# Editing a minibinder against a Spirosoma DUF4142 protein

The site posed a problem of mixed chemistry: its helices put small alanines, a proline and leucines among glutamates and lysines. A binder had to cover nonpolar patches while accommodating the charges beside them. The target was a DUF4142 domain-containing protein from Spirosoma validum, possibly a single domain of it, and the binder was a helical miniprotein of 78 residues.

Target sequence: MTVSLFSQSDTTQFNSFSQYLMLEVAKEGMMQLEVSKVALQKATNPEVRELAQAEVEEQTGLLAKLKEIADAKGITLPASPDPETQAMVTKLQGMSGGSLDKMYVSESGVKGHEKLDKVMSTVESTASDASLKGVARAAHPLVKTHLTVAKQIVNKL

Starting binder: EEERRERARRALRRLRRRVRRFVRRYRRRGGDDDDEDEFYYELALFFYEWRRAARKSRGDGRFSFDDYEEFIDIVNEV

This is the structural model for those sequences.
Amino acid sequence: MTVSLFSQSDTTQFNSFSQYLMLEVAKEGMMQLEVSKVALQKATNPEVRELAQAEVEEQTGLLAKLKEIADAKGITLPASPDPETQAMVTKLQGMSGGSLDKMYVSESGVKGHEKLDKVMSTVESTASDASLKGVARAAHPLVKTHLTVAKQIVNKL
Amino acid sequence: EEERRERARRALRRLRRRVRRFVRRYRRRGGDDDDEDEFYYELALFFYEWRRAARKSRGDGRFSFDDYEEFIDIVNEV
């Protein structure tokens, strides 16, 4: 964190910070969704497939809820995955078998959910918008659930 | 078809009670790091059962964010 999240001289940026947090949640959700679609299509390990299926269903619903909030506030959410997500999708599409399973679970399952855990905590503690905080409170237990499951799957792979 | 949905609805009612009992037990103990990891792992198992039952109870095979929110409301109400 090279830039202060809160500038004392820039109190009007507080609404901008809430918008930034909403966009971060949407970006991470879209990454999890698109990466999990590939894993659901290609993974053969039953536990990996079960995790990927849960992620596709959950992130689809989360993004729809975020769109409701964004529409009510006049905020435009990204319509498509960012370049980092597209690169990860392409990488996984070129993989198969155990290599795909391991990459998906370690990158999306563990690292991705560690990032989501921090994002949800930040939204819960600092967002001014009650609807956005509500989404984070609802999603955060599942993020922790999937992180725990992903760590166990990685240990077995 | 309607009989299968009714069985799924009964399964969901049982799951609601089981999840509430599980969450209450965990909160009464007070957690440490090992207890928290075990809690979320067991919660994931309940959630997988919830997804299956919810899809069967709807009849269209779909799982929606409303089904997810219902599960989380139960977890948070305790």

All structures and binding outcomes here were predicted by computation, and none was measured. Each variant was built on the running best and compared with it.

## E36A

Binder Glu36, on helix 2, formed a salt bridge with target Lys144. Its alanine variant performed about equally in silico and was not kept. Ala36 had no lasting contact with the target, suggesting that the bridge was dispensable.

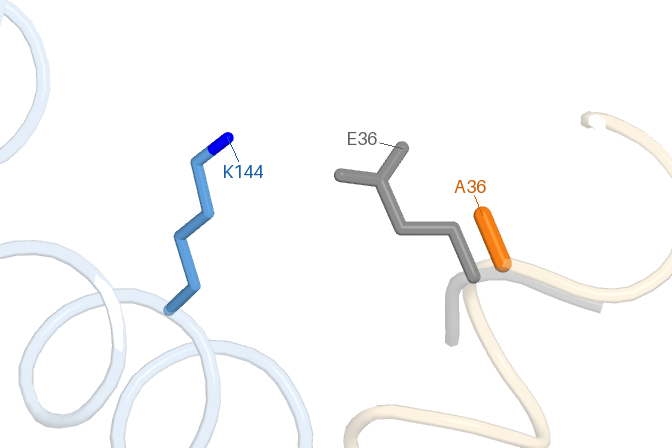
E36A near target Lys144, with the old side chain in gray, the new one in orange and target residues in blue. These views use one predicted model apiece and draw its polar contacts as dashes; the description keeps to bonds found in a majority of the models.

## R51V

Arg51, on binder helix 2, lay against target Ala54 and paired with Glu57. The calculation had no real preference between it and valine, so arginine stayed. Val51 rested against Glu57, and binder Phe71 gained contact with target Leu142, perhaps offsetting the lost charge pair.

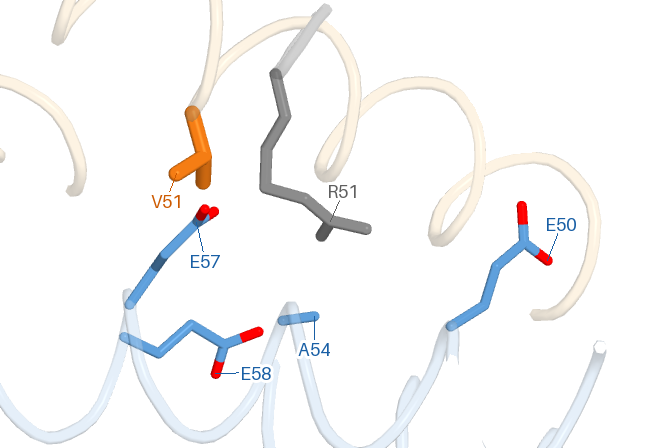
R51V with target Glu50, Ala54, Glu57 and Glu58.

## R55M

One turn along, binder Arg55 also bridged to target Glu57. Methionine left predicted binding essentially unchanged and was set aside. It made no steady contact, although binder Tyr48 now reached target His146. Either arginine seemed individually expendable.

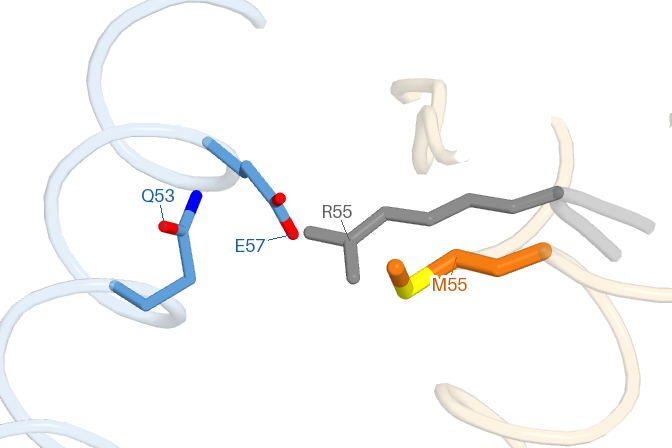
R55M with target Gln53 and Glu57.

## E69K

This edit reversed the charge of Glu69, on binder helix 3, which only grazed target Lys65. The variant tied with the running best in silico and was dropped. Lys69 did not engage the target, so charge here probably mattered little.

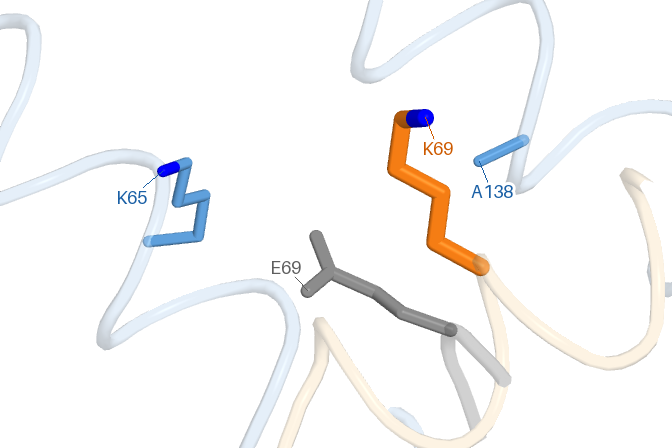
E69K with target Lys65 and Ala138.

## F47R, R55S, F65Y and I72W

Binder Phe47 had touched target Glu58 and Leu142, while Arg55 paired with Glu57. On binder helix 3, Phe65 covered target Gly61, Leu62 and Lys65, and Ile72 covered Ala138, Pro141 and Leu142. Together, the edits were neither favored nor disfavored by the calculation, and none was retained.

Arg47 bridged to target Glu58, Ser55 lost contact, Tyr65 kept the old ring's partners, and Trp72 met Pro141 and Thr145. Binder Arg51 left target Ala54. Gains and losses may have cancelled.

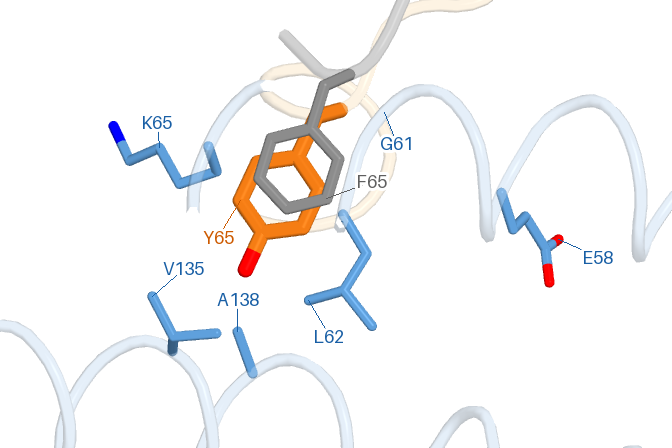
F65Y with target Glu58, Gly61, Leu62, Lys65, Val135 and Ala138.

## F65N

Asparagine replaced binder Phe65, whose ring lay over target Gly61, Leu62 and Lys65. The variant underperformed in silico and was discarded. No reliable binding arrangement emerged. A short, polar amide probably could not replace the ring's broad nonpolar face.

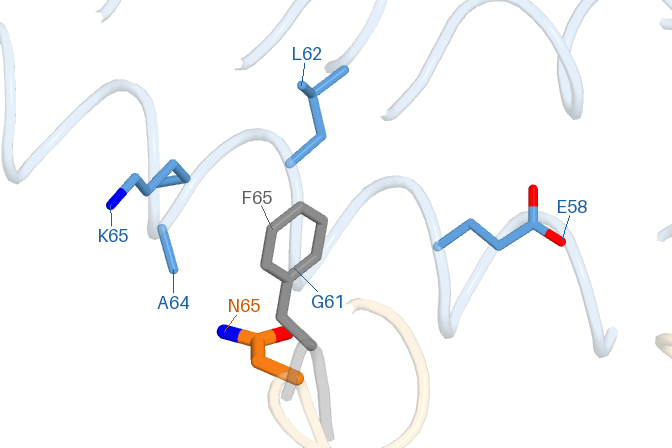
F65N with target Glu58, Gly61, Leu62, Ala64 and Lys65.

## I72L

Binder Ile72, against target Ala138, Pro141 and Leu142, became its isomer leucine. Predicted binding held level, and isoleucine remained. Leu72 kept Ala138 and Pro141, while binder Tyr48 gained packing and a hydrogen bond with target His146. The exact branching appeared unimportant.

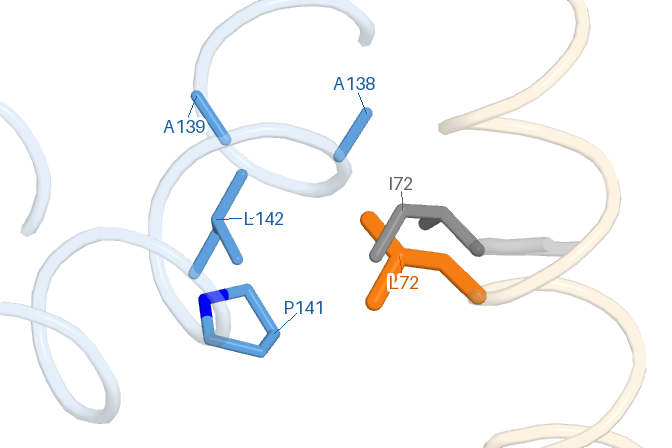
I72L with target Ala138, Ala139, Pro141 and Leu142.

## R52K

Arg52, on binder helix 2, only brushed target Glu50. The lysine variant was favored by the calculation and became the running best.

Lys52 itself made no stable contact. Elsewhere, binder Phe47 traded target Glu58 for Thr145, binder loop residue Phe63 reached Glu58, and binder Asp66 bridged to target Lys65, while binder Ile72 left Leu142. The gain may have been indirect, since contacts at the edited position did not explain it.

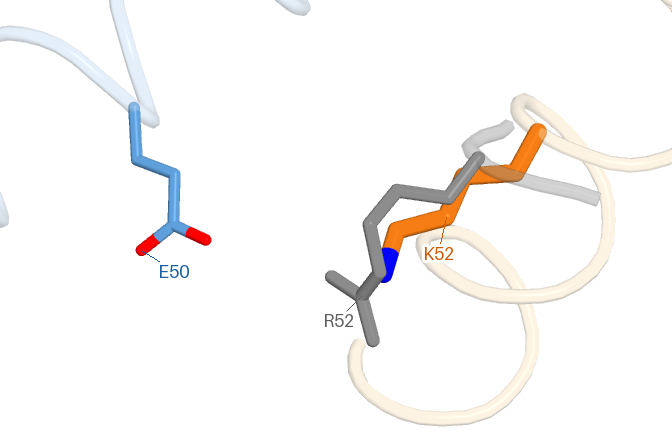
R52K beside target Glu50.

## N76Y

Near the end of binder helix 3, Asn76 rested against target Arg137. Tyrosine gave a better predicted binder and was carried forward. Tyr76 lay against both Arg137 and Pro141 and hydrogen-bonded to the Arg137 backbone. Aromatic rings pack well on proline, and this added coverage with a polar anchor plausibly explained the gain.

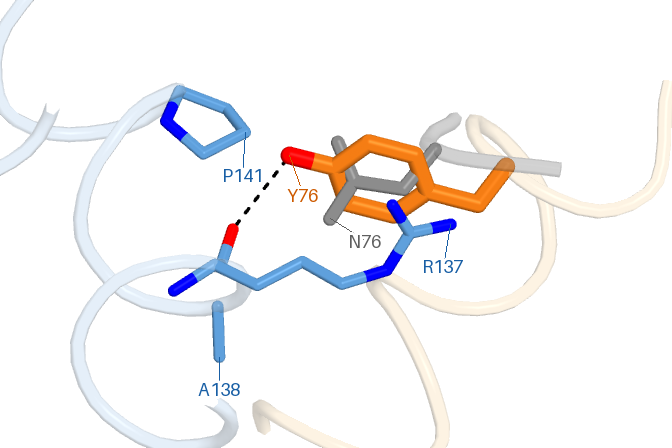
N76Y with target Arg137, Ala138 and Pro141.

## F65Q

Binder Phe65, by now against target Leu62, Lys65, Val135 and Ala138, became glutamine. The calculation strongly disfavored this variant, and phenylalanine stayed.

The binder shifted, leaving Gln65 only skimming target Gly61 and Ala64. Binder Phe47 moved from target Pro141 and Thr145 to His146, binder Arg51 lost a bridge to Glu58, and binder Tyr68 and Phe71 gained contacts with Glu58 and Leu142, respectively. As with asparagine, an amide seemed unable to hold this largely nonpolar patch.

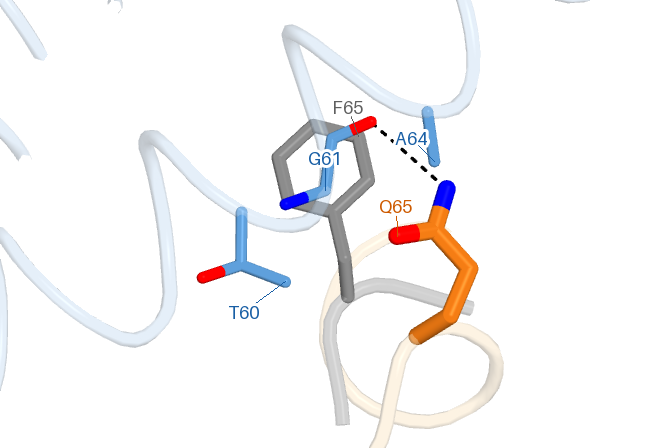
F65Q with target Thr60, Gly61 and Ala64, the old binder overlaid on the new pose.

## Y40R, L43Y, Y48E and F65W

On binder helix 2, Tyr40 had touched target Lys144 and Thr145, Leu43 touched Thr145, and Tyr48 touched Glu50. Binder Phe65 occupied the patch around target Leu62 and Val135. The combination was a far poorer predicted binder and was abandoned.

The model could not place it confidently. Arg40 near target Lys144 and Glu48 near target Glu50 may have introduced repulsion, and the larger rings may have crowded the interface, but no single edit could be blamed.

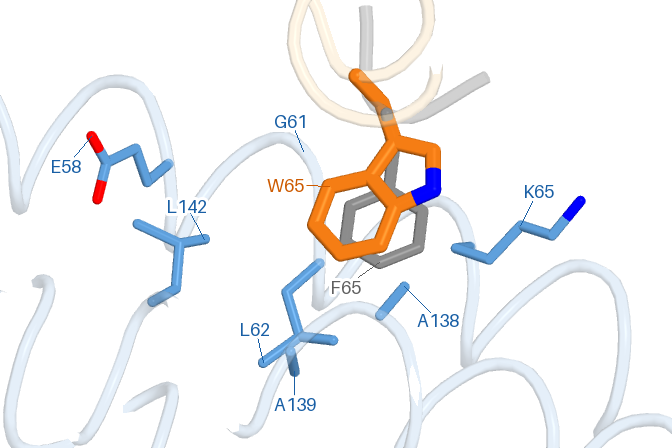
F65W with target Glu58, Gly61, Leu62, Lys65, Ala138, Ala139 and Leu142.

## Y48L

Leucine replaced binder Tyr48, which leaned on target Glu50. The variant matched the running best in silico and was not adopted. Leu48 preserved the contact, suggesting that neither ring nor hydroxyl was needed.

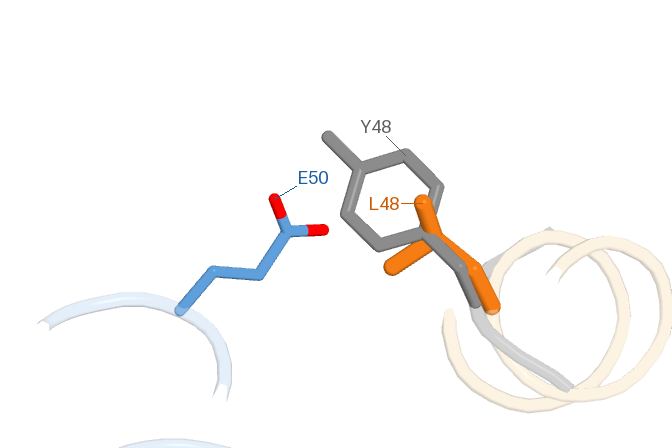
Y48L beside target Glu50.

## Y68M

Tyr68, on binder helix 3, touched target Ala138 and Leu142 and hydrogen-bonded to the Ala138 backbone. Methionine outperformed it in silico and joined the running best.

Met68 lay against target Glu58 and Leu142 without that bond. Binder Phe47 moved from target Pro141 and Thr145 to Glu58, binder Arg51 gained packing and a bridge with Glu57, and binder Glu36 lost its bridge to Lys144. A flexible nonpolar chain may have fitted between the target helices better than a rigid ring.

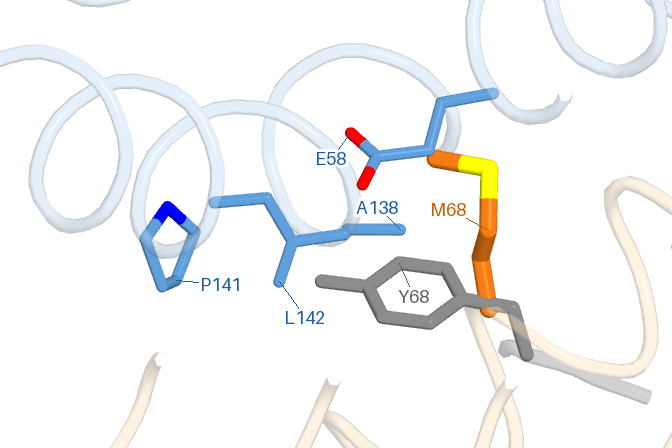
Y68M with target Glu58, Ala138, Pro141 and Leu142.

## R51N

Binder Arg51, now bridging target Glu50 and Glu57 and touching Ala54, became asparagine. The calculation barely distinguished the two, so arginine was retained. Asn51 only grazed Ala54 and Glu57, and binder Phe47 left target Glu58. As with valine, these exposed charge pairs appeared to contribute little.

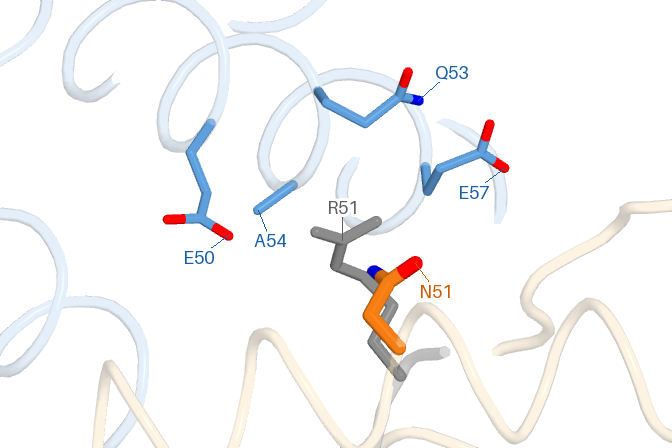
R51N with target Glu50, Gln53, Ala54 and Glu57.

## D34E, A44G, F47L and I72S

On binder helix 2, Asp34 had no steady partner, Ala44 touched target Thr145, and Phe47 touched Glu58 and Leu142. Binder Ile72 covered target Ala138, Pro141 and Leu142. The calculation favored the combined variant, and all four edits were carried forward.

Glu34 remained unengaged, Gly44 scarcely reached target Thr145, and Leu47 kept Leu142. Ser72 touched Ala138 and Pro141 and hydrogen-bonded to the Ala138 backbone. Binder Arg51 and Phe63 gained target Glu58, and Met68 gained Ala138. Packing was lost between binder Tyr40 and target Pro141, Tyr41 and Val149, and Arg51 and Glu57. Smaller side chains may have let the helices settle more snugly, though no edit was isolated.

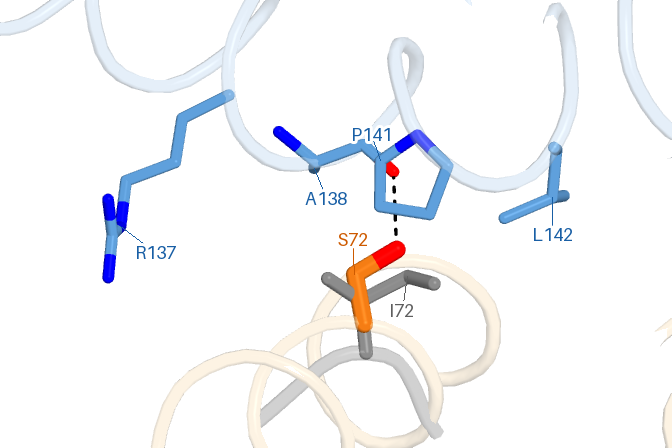
I72S with target Arg137, Ala138, Pro141 and Leu142.

## Y40L, L47V, F63R and F71K

Binder Tyr40 had covered target Lys144, Thr145 and Thr148, Leu47 touched Leu142, Phe63 touched Glu58, and Phe71 grazed Leu142. This variant underperformed by a wide margin in silico and was rejected. It yielded no trustworthy pose. Removing three aromatic rings and shortening Leu47 may have weakened both the interface and the binder's own packing, but the effects could not be separated.

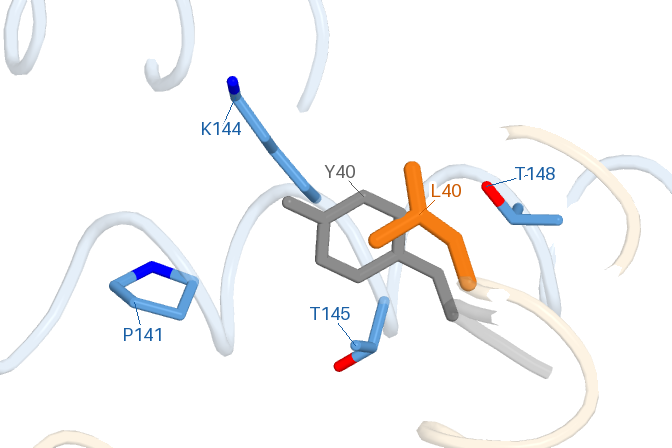
Y40L with target Pro141, Lys144, Thr145 and Thr148.

## The accumulated edits

The overall best carried D34E, A44G, F47L, R52K, Y68M, I72S and N76Y. It was a far better predicted binder than the starting design, with a confidently modelled interface.

Final binder: EEERRERARRALRRLRRRVRRFVRRYRRRGGDDEDEDEFYYELGLFLYEWRKAARKSRGDGRFSFDDMEEFSDIVYEV

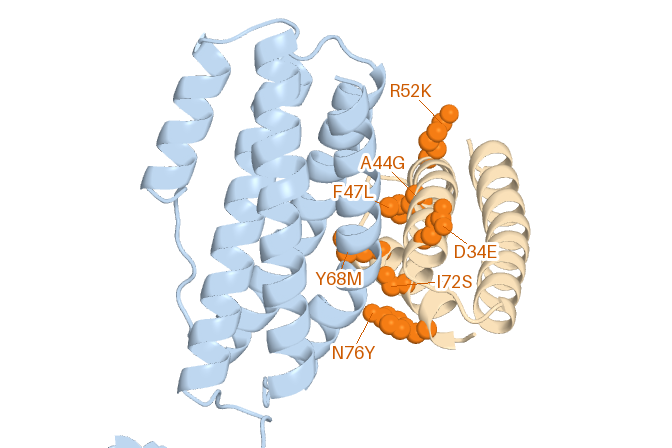
The final complex, with the target in pale blue, the binder in pale orange and side chains that differ from the start as orange spheres.

## What this target wanted

The predictions favored nonpolar coverage around target Ala138, Pro141 and Leu142, supported by hydrogen bonds to the target backbone. The clearest evidence was for phenylalanine at binder position 65, flexible methionine at 68 and tyrosine at 76. Tyrosine at 65 was tolerated in combination. Leu47 and Ser72 suited the final interface, although they arrived within a group of edits, and Lys52 helped for unclear reasons.

Binder salt bridges from positions 36, 51 and 55 were individually dispensable in the calculations, and position 48 accepted leucine. The clearest thing to avoid was a polar amide at 65. Both variants that replaced Tyr40 were also much poorer predicted binders, so keeping it, along with Phe63 and Phe71, was the cautious choice, although none of these was tested alone.